# Nanobody mutations at the interface with an eL8/eL30/eS12/Gadd45 domain protein

The target was a ribosomal protein eL8/eL30/eS12/Gadd45 domain-containing protein from the Terrabacteria group.

Target sequence: MSIDKKDQILNLLGLATRARKIKTGEEIVISEMRRGNVKLVILSEDAAANVTKTIKNKCATYHVTLLTFATRFELGYAIGKESRVVLGIIDIGFSKKLKTMIHDFHEE

Starting nanobody, numbered sequentially rather than by an antibody scheme: EVQLVESGGGLVQPGRSLTLSCAASGFTLSLFEAGWYRQAPGKQRELVAAIGLGVTVYADSVKGRFTISRDNAKNSIYLQMNSLRPEDTALYYCAAIFVVFGIEYWGQGTQVTVSS

Predicted structure:
Amino acid sequence: MSIDKKDQILNLLGLATRARKIKTGEEIVISEMRRGNVKLVILSEDAAANVTKTIKNKCATYHVTLLTFATRFELGYAIGKESRVVLGIIDIGFSKKLKTMIHDFHEE
Amino acid sequence: EVQLVESGGGLVQPGRSLTLSCAASGFTLSLFEAGWYRQAPGKQRELVAAIGLGVTVYADSVKGRFTISRDNAKNSIYLQMNSLRPEDTALYYCAAIFVVFGIEYWGQGTQVTVSS
């Protein structure tokens, strides 16, 4: 089995979903950011400009790290959905691991 | 042939402990997200604990009471369940998952019943 870094990150998102540590949907993720529950936001690379602007602004307002990773279809598949543009990670342990892995993926 | 075989379930009194074991054959378990899931009658199956990709995770309801461990030489994972409560009563499944490749291997389950 050949496993690359992108596949490993997507698998970890699947685990975080099964552990109930992911929120998804623009409105839901923004609401959870306001409550202080979101530790990392992942935005798909193919998000529309208006969604990108909204999410960037909200992450700045609530002081939440924002990373861009994967397509909406890759993110959706990893969490058992067809397509997802915005993911909110609500667990600090998953957030720290995901930040490191996504950062390393972009450096390679 | 791919197999996951759970063992160690049984009937125990509240406050007691059990250790579940899951042995994998036909594949290398350490390459997967391996974990324990449980399903009580009338409820959805839920994650209890999982290990893999540098992360160990527990459901909030079992934190501090349950410990997952992995023995790569035996191709096995374990669940140490301490301070058992009646609400821990469920059929416990071992699973090995690699969602990107669409792979999910499941055992047949071992029953844990916590009752006075």

All structures and outcomes were predicted rather than measured, and real binding may differ.

## The CDR loops at target Asn11 and Arg18

A50K+F98R greatly decreased predicted affinity relative to the starting design, the initial parent sequence. Binder Ala50 in CDR2 had grazed target Leu15, and Phe98 in CDR3 had rested against target Ile3 and Asn11. The variant could not be placed reliably on the target. Long, positively charged side chains probably suited these partly hydrophobic surroundings poorly, although the effects of the two mutations could not be separated.

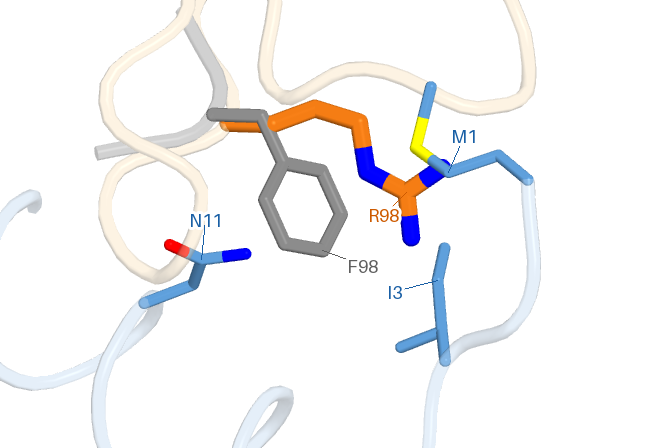
F98R overlaid on the parent pose near target Met1, Ile3 and Asn11, with the old side chain gray, the new one orange and target residues blue. Only one of the repeated predictions is pictured each time, with dashes for its possible hydrogen bonds; the description keeps to bonds found in a majority of the models.

With E33R+F98W, predicted affinity was also far lower. Binder Glu33 in CDR1 had formed a salt bridge with target Arg18, hydrogen-bonded to the backbone of Leu12 and contacted Asn11 and Leu15. No dependable binding mode emerged for the variant. Reversing the charge would be expected to repel target Arg18, and the larger ring at binder position 98 may have added to the loss.

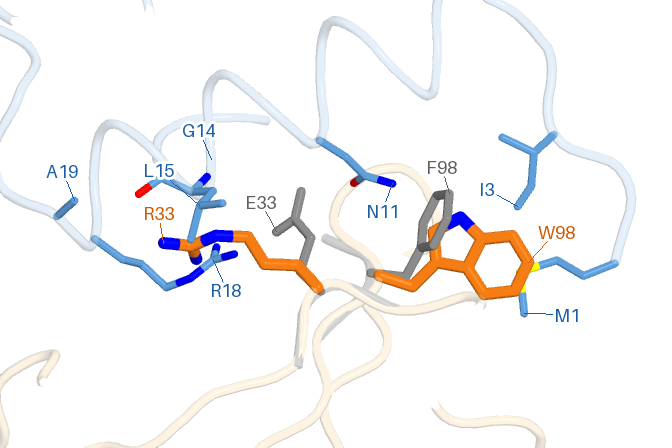
E33R+F98W overlaid on the parent pose, with target Ile3, Asn11, Leu15 and Arg18.

L31N left predicted affinity essentially unchanged, and the parent sequence was kept. Leucine and asparagine at this CDR1 position both only brushed target Ile3, suggesting that the side chain contributed little. Binder Glu33 lost its contact with target Asn11 at no evident cost.

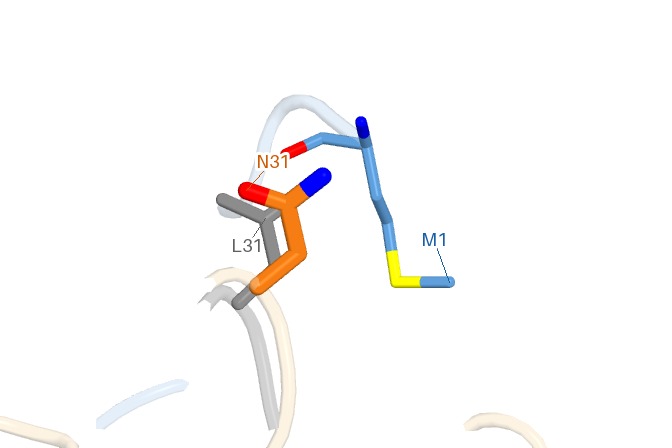
L31N shown with target Met1.

The modelled interface deteriorated with V99Y. Binder Val99 in CDR3 had sat against target Asn11 and hydrogen-bonded to it through the backbone. With tyrosine, the position of the nanobody became uncertain. A backbone held this close to the target may have left room for a compact side chain but not for an aromatic ring.

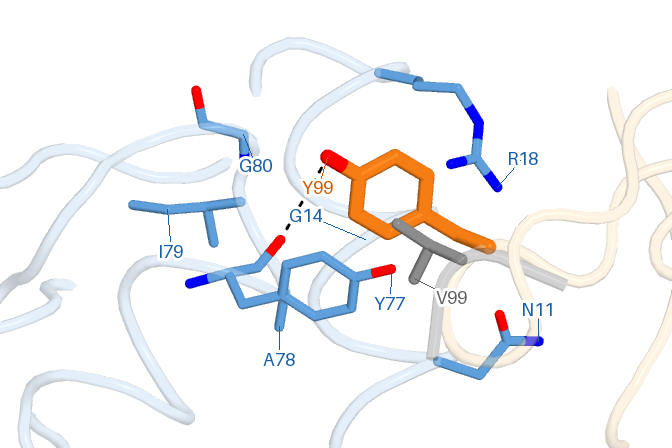
V99Y among target Asn11, Gly14, Arg18, Tyr77 and Ala78.

L31Y+I97Y lowered predicted affinity. Binder Tyr31 made only glancing contact with target Met1 and Ile3, while Tyr97 in CDR3 lay against target Arg18, as isoleucine had. The larger rings thus added no substantial interaction, but the contacts did not explain the decrease.

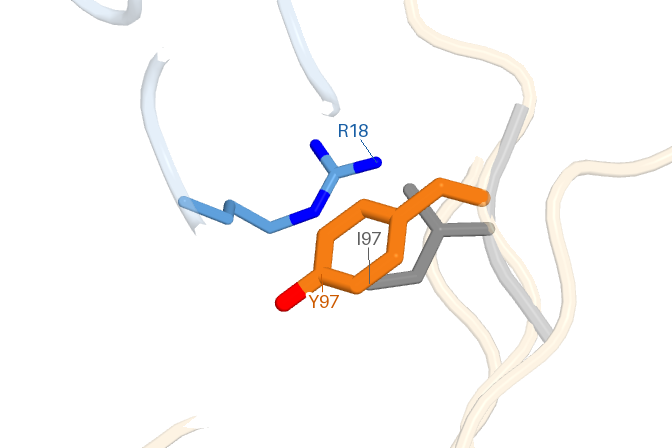
I97Y beside target Arg18.

Predicted affinity decreased sharply with I97E+V99W. In the parent sequence, binder Ile97 and Val99 had contacted target Arg18 and Asn11, respectively, whereas the variant had no well-defined placement. Glutamate could in principle pair with the arginine, but no such pairing could be established. The result was consistent with limited space at binder position 99, as V99Y had suggested, although Glu97 may also have been unfavorable.

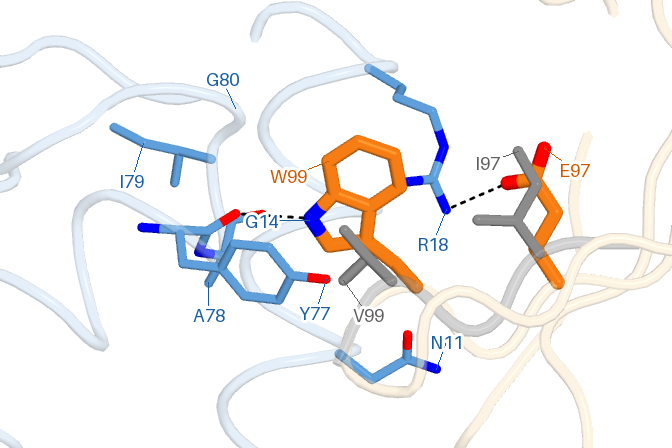
I97E+V99W with target Asn11, Gly14, Arg18 and Tyr77 to Gly80.

## CDR2 and CDR3 along the target helices and N-terminus

V55R+F98A gave a much lower predicted affinity. Binder Val55 in CDR2 had nestled among target Leu12, Phe94 and Lys97, and the variant could not be docked with confidence. Arginine would bring a positive charge to a largely hydrophobic patch beside a lysine, while Ala98 lacked the ring that had met target Ile3 and Asn11. Either change could have accounted for the loss.

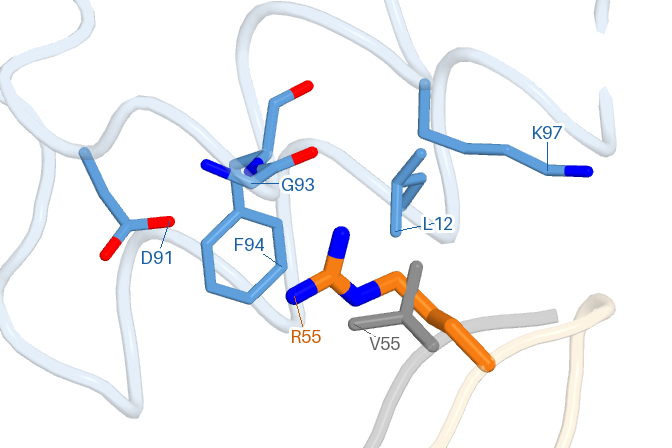
V55R with target Leu12, Asp91, Phe94 and Lys97.

F101L+E104D made no appreciable difference to predicted affinity and was not retained. Binder Phe101 in CDR3 had covered target Met1 and Ile3, whereas Leu101 scarcely reached Met1. Neither acidic residue at binder position 104 made a lasting contact. Hydrophobic contact between position 101 and the target's N-terminal loop therefore appeared dispensable.

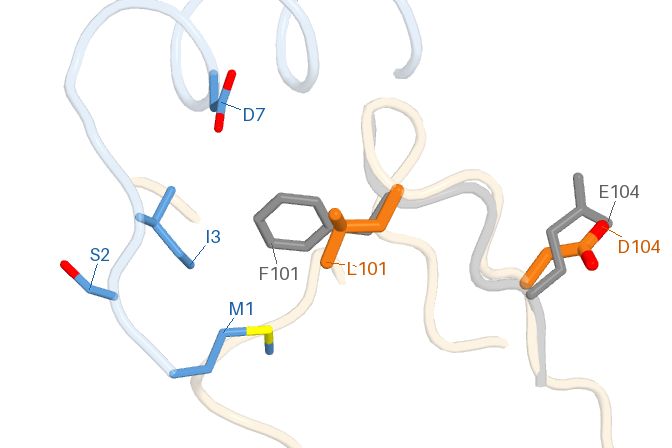
F101L+E104D with target Met1, Ser2, Ile3 and Asp7.

For L53D+F101L, predicted affinity was again about the same, so the parent sequence remained. Binder Leu53 in CDR2 had leaned on target Leu12, while Asp53 only skimmed target Gln8, Lys97 and Met101. Binder Leu101 kept contact with target Met1 but not Ile3, and binder Phe32 lost its contact with Met1. These losses were tolerated, suggesting that position 53 did not require a hydrophobic residue.

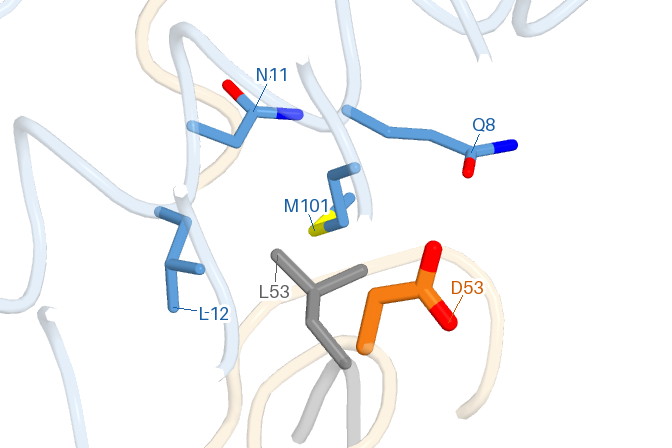
L53D with target Gln8, Asn11, Leu12 and Met101.

L53Q+F98Y increased predicted affinity, and this variant became the parent sequence. Binder Gln53 preserved the contact with target Leu12 and extended to Gln8 and Met101. Binder Tyr98 stayed against target Asn11 but exchanged Ile3 for Asp7, to which it hydrogen-bonded, while binder Phe32 no longer met target Met1. A tyrosine hydroxyl suits a carboxylate, and glutamine can span a mixed polar and nonpolar surface, so either mutation or both may have contributed.

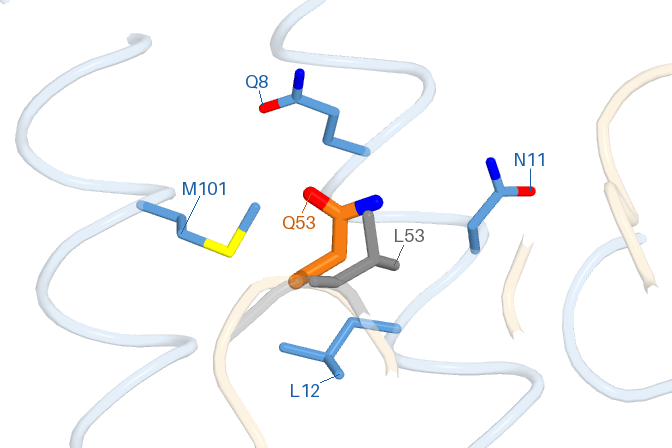
L53Q with target Gln8, Asn11, Leu12 and Met101.

Relative to this new parent sequence, Y98W decreased predicted affinity. Binder Trp98 lay against target Met1 and Ile3, giving up the hydrogen bond to Asp7 and the packing with Asp7 and Asn11. Binder Gln53 also lost contact with target Leu12 and Met101. This single mutation showed that tyrosine was favored over the larger ring, probably because it engaged the target helix rather than the N-terminal loop.

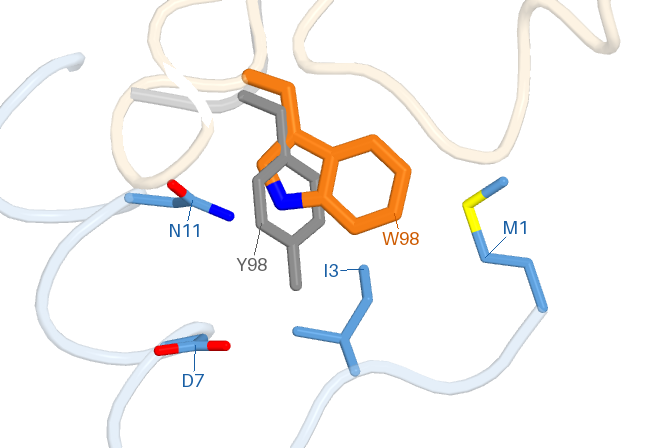
Y98W with target Met1, Ile3, Asp7 and Asn11.

## The target helix from Asp7 to Leu12

The modelled interface improved with G52L, which was carried forward. Binder Gly52 in CDR2 had made only marginal contact with target Leu12 and Leu15, whereas leucine fitted against Asn11 and Leu12. Target Gln8 gained hydrogen bonds to binder Gln53 and the backbone of binder Leu31. In exchange, binder Glu33 lost its contact with target Asn11 and its bond to the Leu12 backbone, and binder framework residue Tyr37 lost its hydrogen bond to target Arg18. Filling the space beside the helix, together with the new bonds, apparently outweighed these losses.

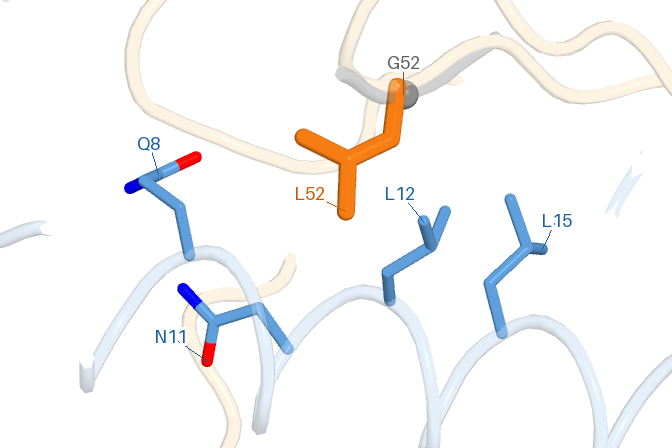
G52L with target Gln8, Asn11, Leu12 and Leu15.

Predicted affinity was higher with L31I+F101R, and both mutations entered the parent sequence. Binder Phe101 had by then been only weakly in contact with target Asp7 and Tyr77, and Arg101 formed a salt bridge with that aspartate. Binder Ile31 kept the backbone hydrogen bond to target Gln8 but lost the contact that leucine had made with Ile3. The new charge pair was the more plausible source of the gain, although neither mutation was tested alone.

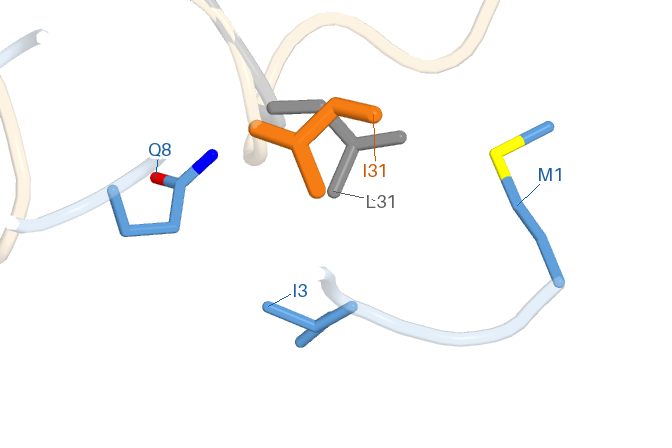
L31I with target Met1, Ile3 and Gln8.

## Target Tyr77, Phe94 and the neighboring helix

G102V had little effect on predicted affinity and was not adopted. Binder Gly102 in CDR3 had only grazed target Tyr77. Valine made fuller contact with that residue, and binder Val99 regained packing with target Asn11. These additions brought no evident benefit, perhaps because position 102 lay at the rim of the interface.

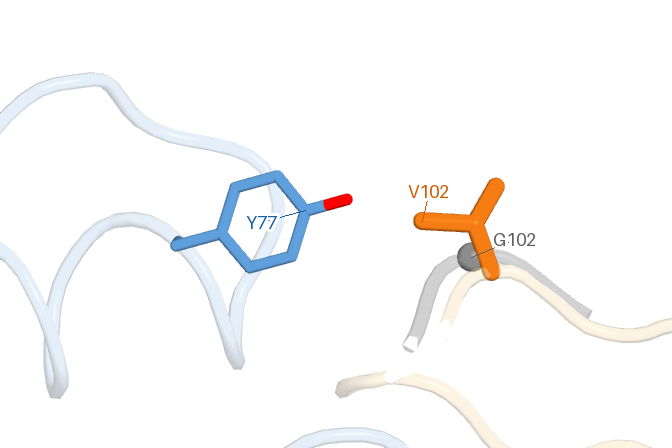
G102V shown with target Tyr77.

With V57L+Y98Q, the modelled interface deteriorated markedly. Binder Leu57 in CDR2 still met target Ala19 but contacted Leu15 in place of Phe94. Binder Gln98 lay against target Ile3, without the tyrosine's hydrogen bond to Asp7 or its packing with Asp7 and Asn11. Elsewhere, binder Ile31 lost its backbone bond to target Gln8, binder Val99 traded packing with target Ala78 for Asn11, and binder Gln53 gained a backbone hydrogen bond to target Lys97. Losing the tyrosine probably mattered, as in Y98W, but the longer side chain at position 57 may also have disturbed the fit.

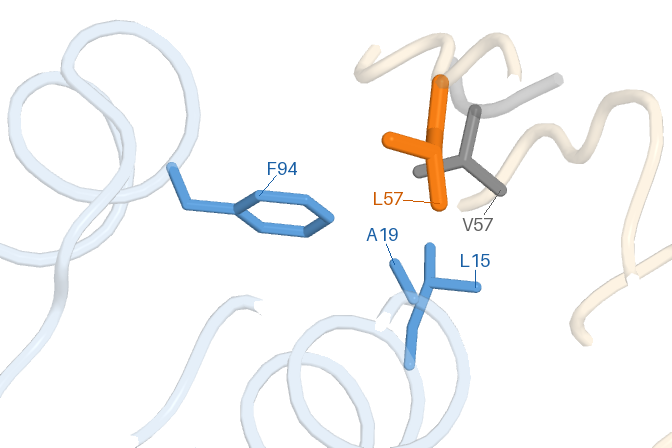
V57L with target Leu15, Ala19 and Phe94.

L52G+Y98F, which restored two starting residues, lowered predicted affinity. Binder Gly52 gave up the leucine's packing with target Asn11 and Leu12, and the hydrogen bonds from binder Ile31 and Gln53 to target Gln8 disappeared. Binder Phe98 remained against target Asp7 and Asn11 but had no hydroxyl to bond with the aspartate. Renewed interactions of binder Glu33, Tyr37 and Leu47 with target Asn11, Arg18 and Ala19, respectively, did not compensate. The result agreed with the earlier gain from G52L, but did not isolate the value of the hydroxyl.

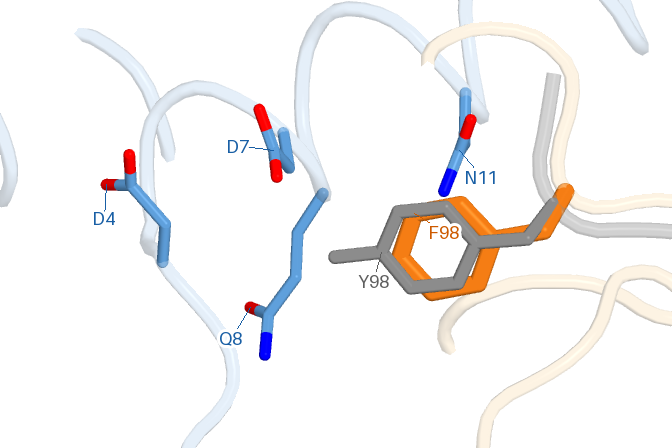
Y98F with target Asp4, Asp7, Gln8 and Asn11.

Predicted affinity stayed about level with G102I, and the parent sequence was kept. Binder Ile102 made no stable contact with the target, where glycine had lightly touched Tyr77, and binder Val99 again gained packing with target Asn11. Together with G102V, this suggested that position 102 tolerated branched hydrophobic residues without benefiting from them.

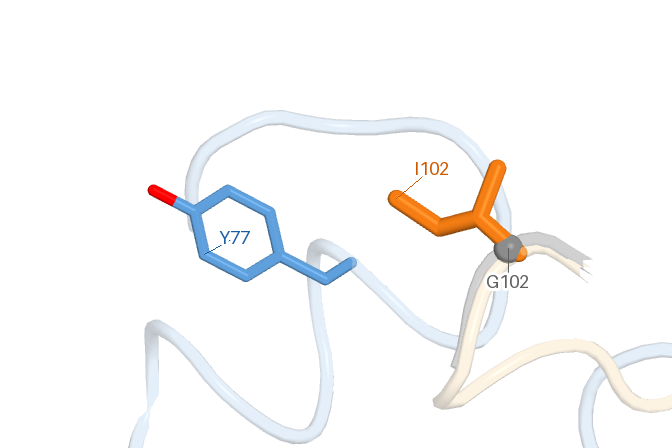
G102I shown with target Tyr77.

## The interface as a whole

The best design carried L31I+G52L+L53Q+F98Y+F101R. Its predicted affinity was far higher than that of the starting nanobody, and its interface was modelled with confidence.

Final sequence: EVQLVESGGGLVQPGRSLTLSCAASGFTLSIFEAGWYRQAPGKQRELVAAILQGVTVYADSVKGRFTISRDNAKNSIYLQMNSLRPEDTALYYCAAIYVVRGIEYWGQGTQVTVSS

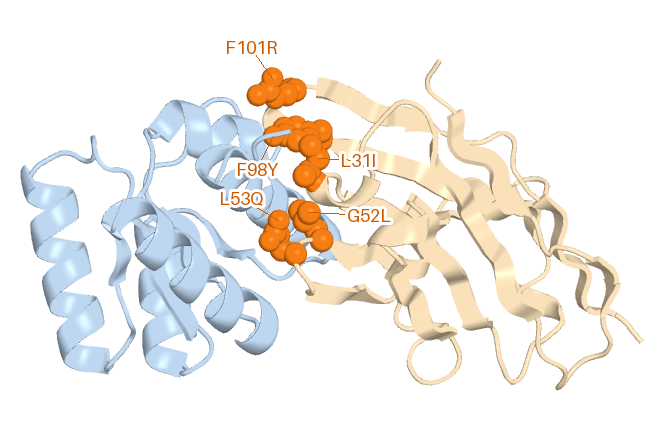
The final complex, with the target pale blue, the binder pale orange and the side chains that differ from the start as orange spheres.

The predictions favored a binder that matched the polar and nonpolar groups along the target helix from Asp7 to Ala19. At target Asp7, they favored an aromatic hydrogen-bond donor, binder Tyr98, and probably a positive charge, Arg101. In CDR2, they favored a hydrophobic Leu52 against target Asn11 and Leu12, accompanied by a neutral, polar Gln53 that bonded to target Gln8, as did the backbone of binder position 31.

Several unchanged residues also carried the modelled interface. Acidic binder Glu33 paired with target Arg18, and the compact binder Val55 and Val57 covered the hydrophobic surface around target Phe94. Binder Val99 and Val100 held target Asn11 through backbone hydrogen bonds while contacting Ala78 and Leu10, respectively.

The predictions disfavored tryptophan at binder position 98 and large aromatic residues at 99. Positive charges at 33, 50 or 55, nonaromatic residues at 98, leucine at 57, and tyrosine or glutamate at 97 also accompanied lower predicted affinity, though only in paired mutations. Hydrophobic contact with the target's N-terminal loop or Tyr77 appeared to offer little.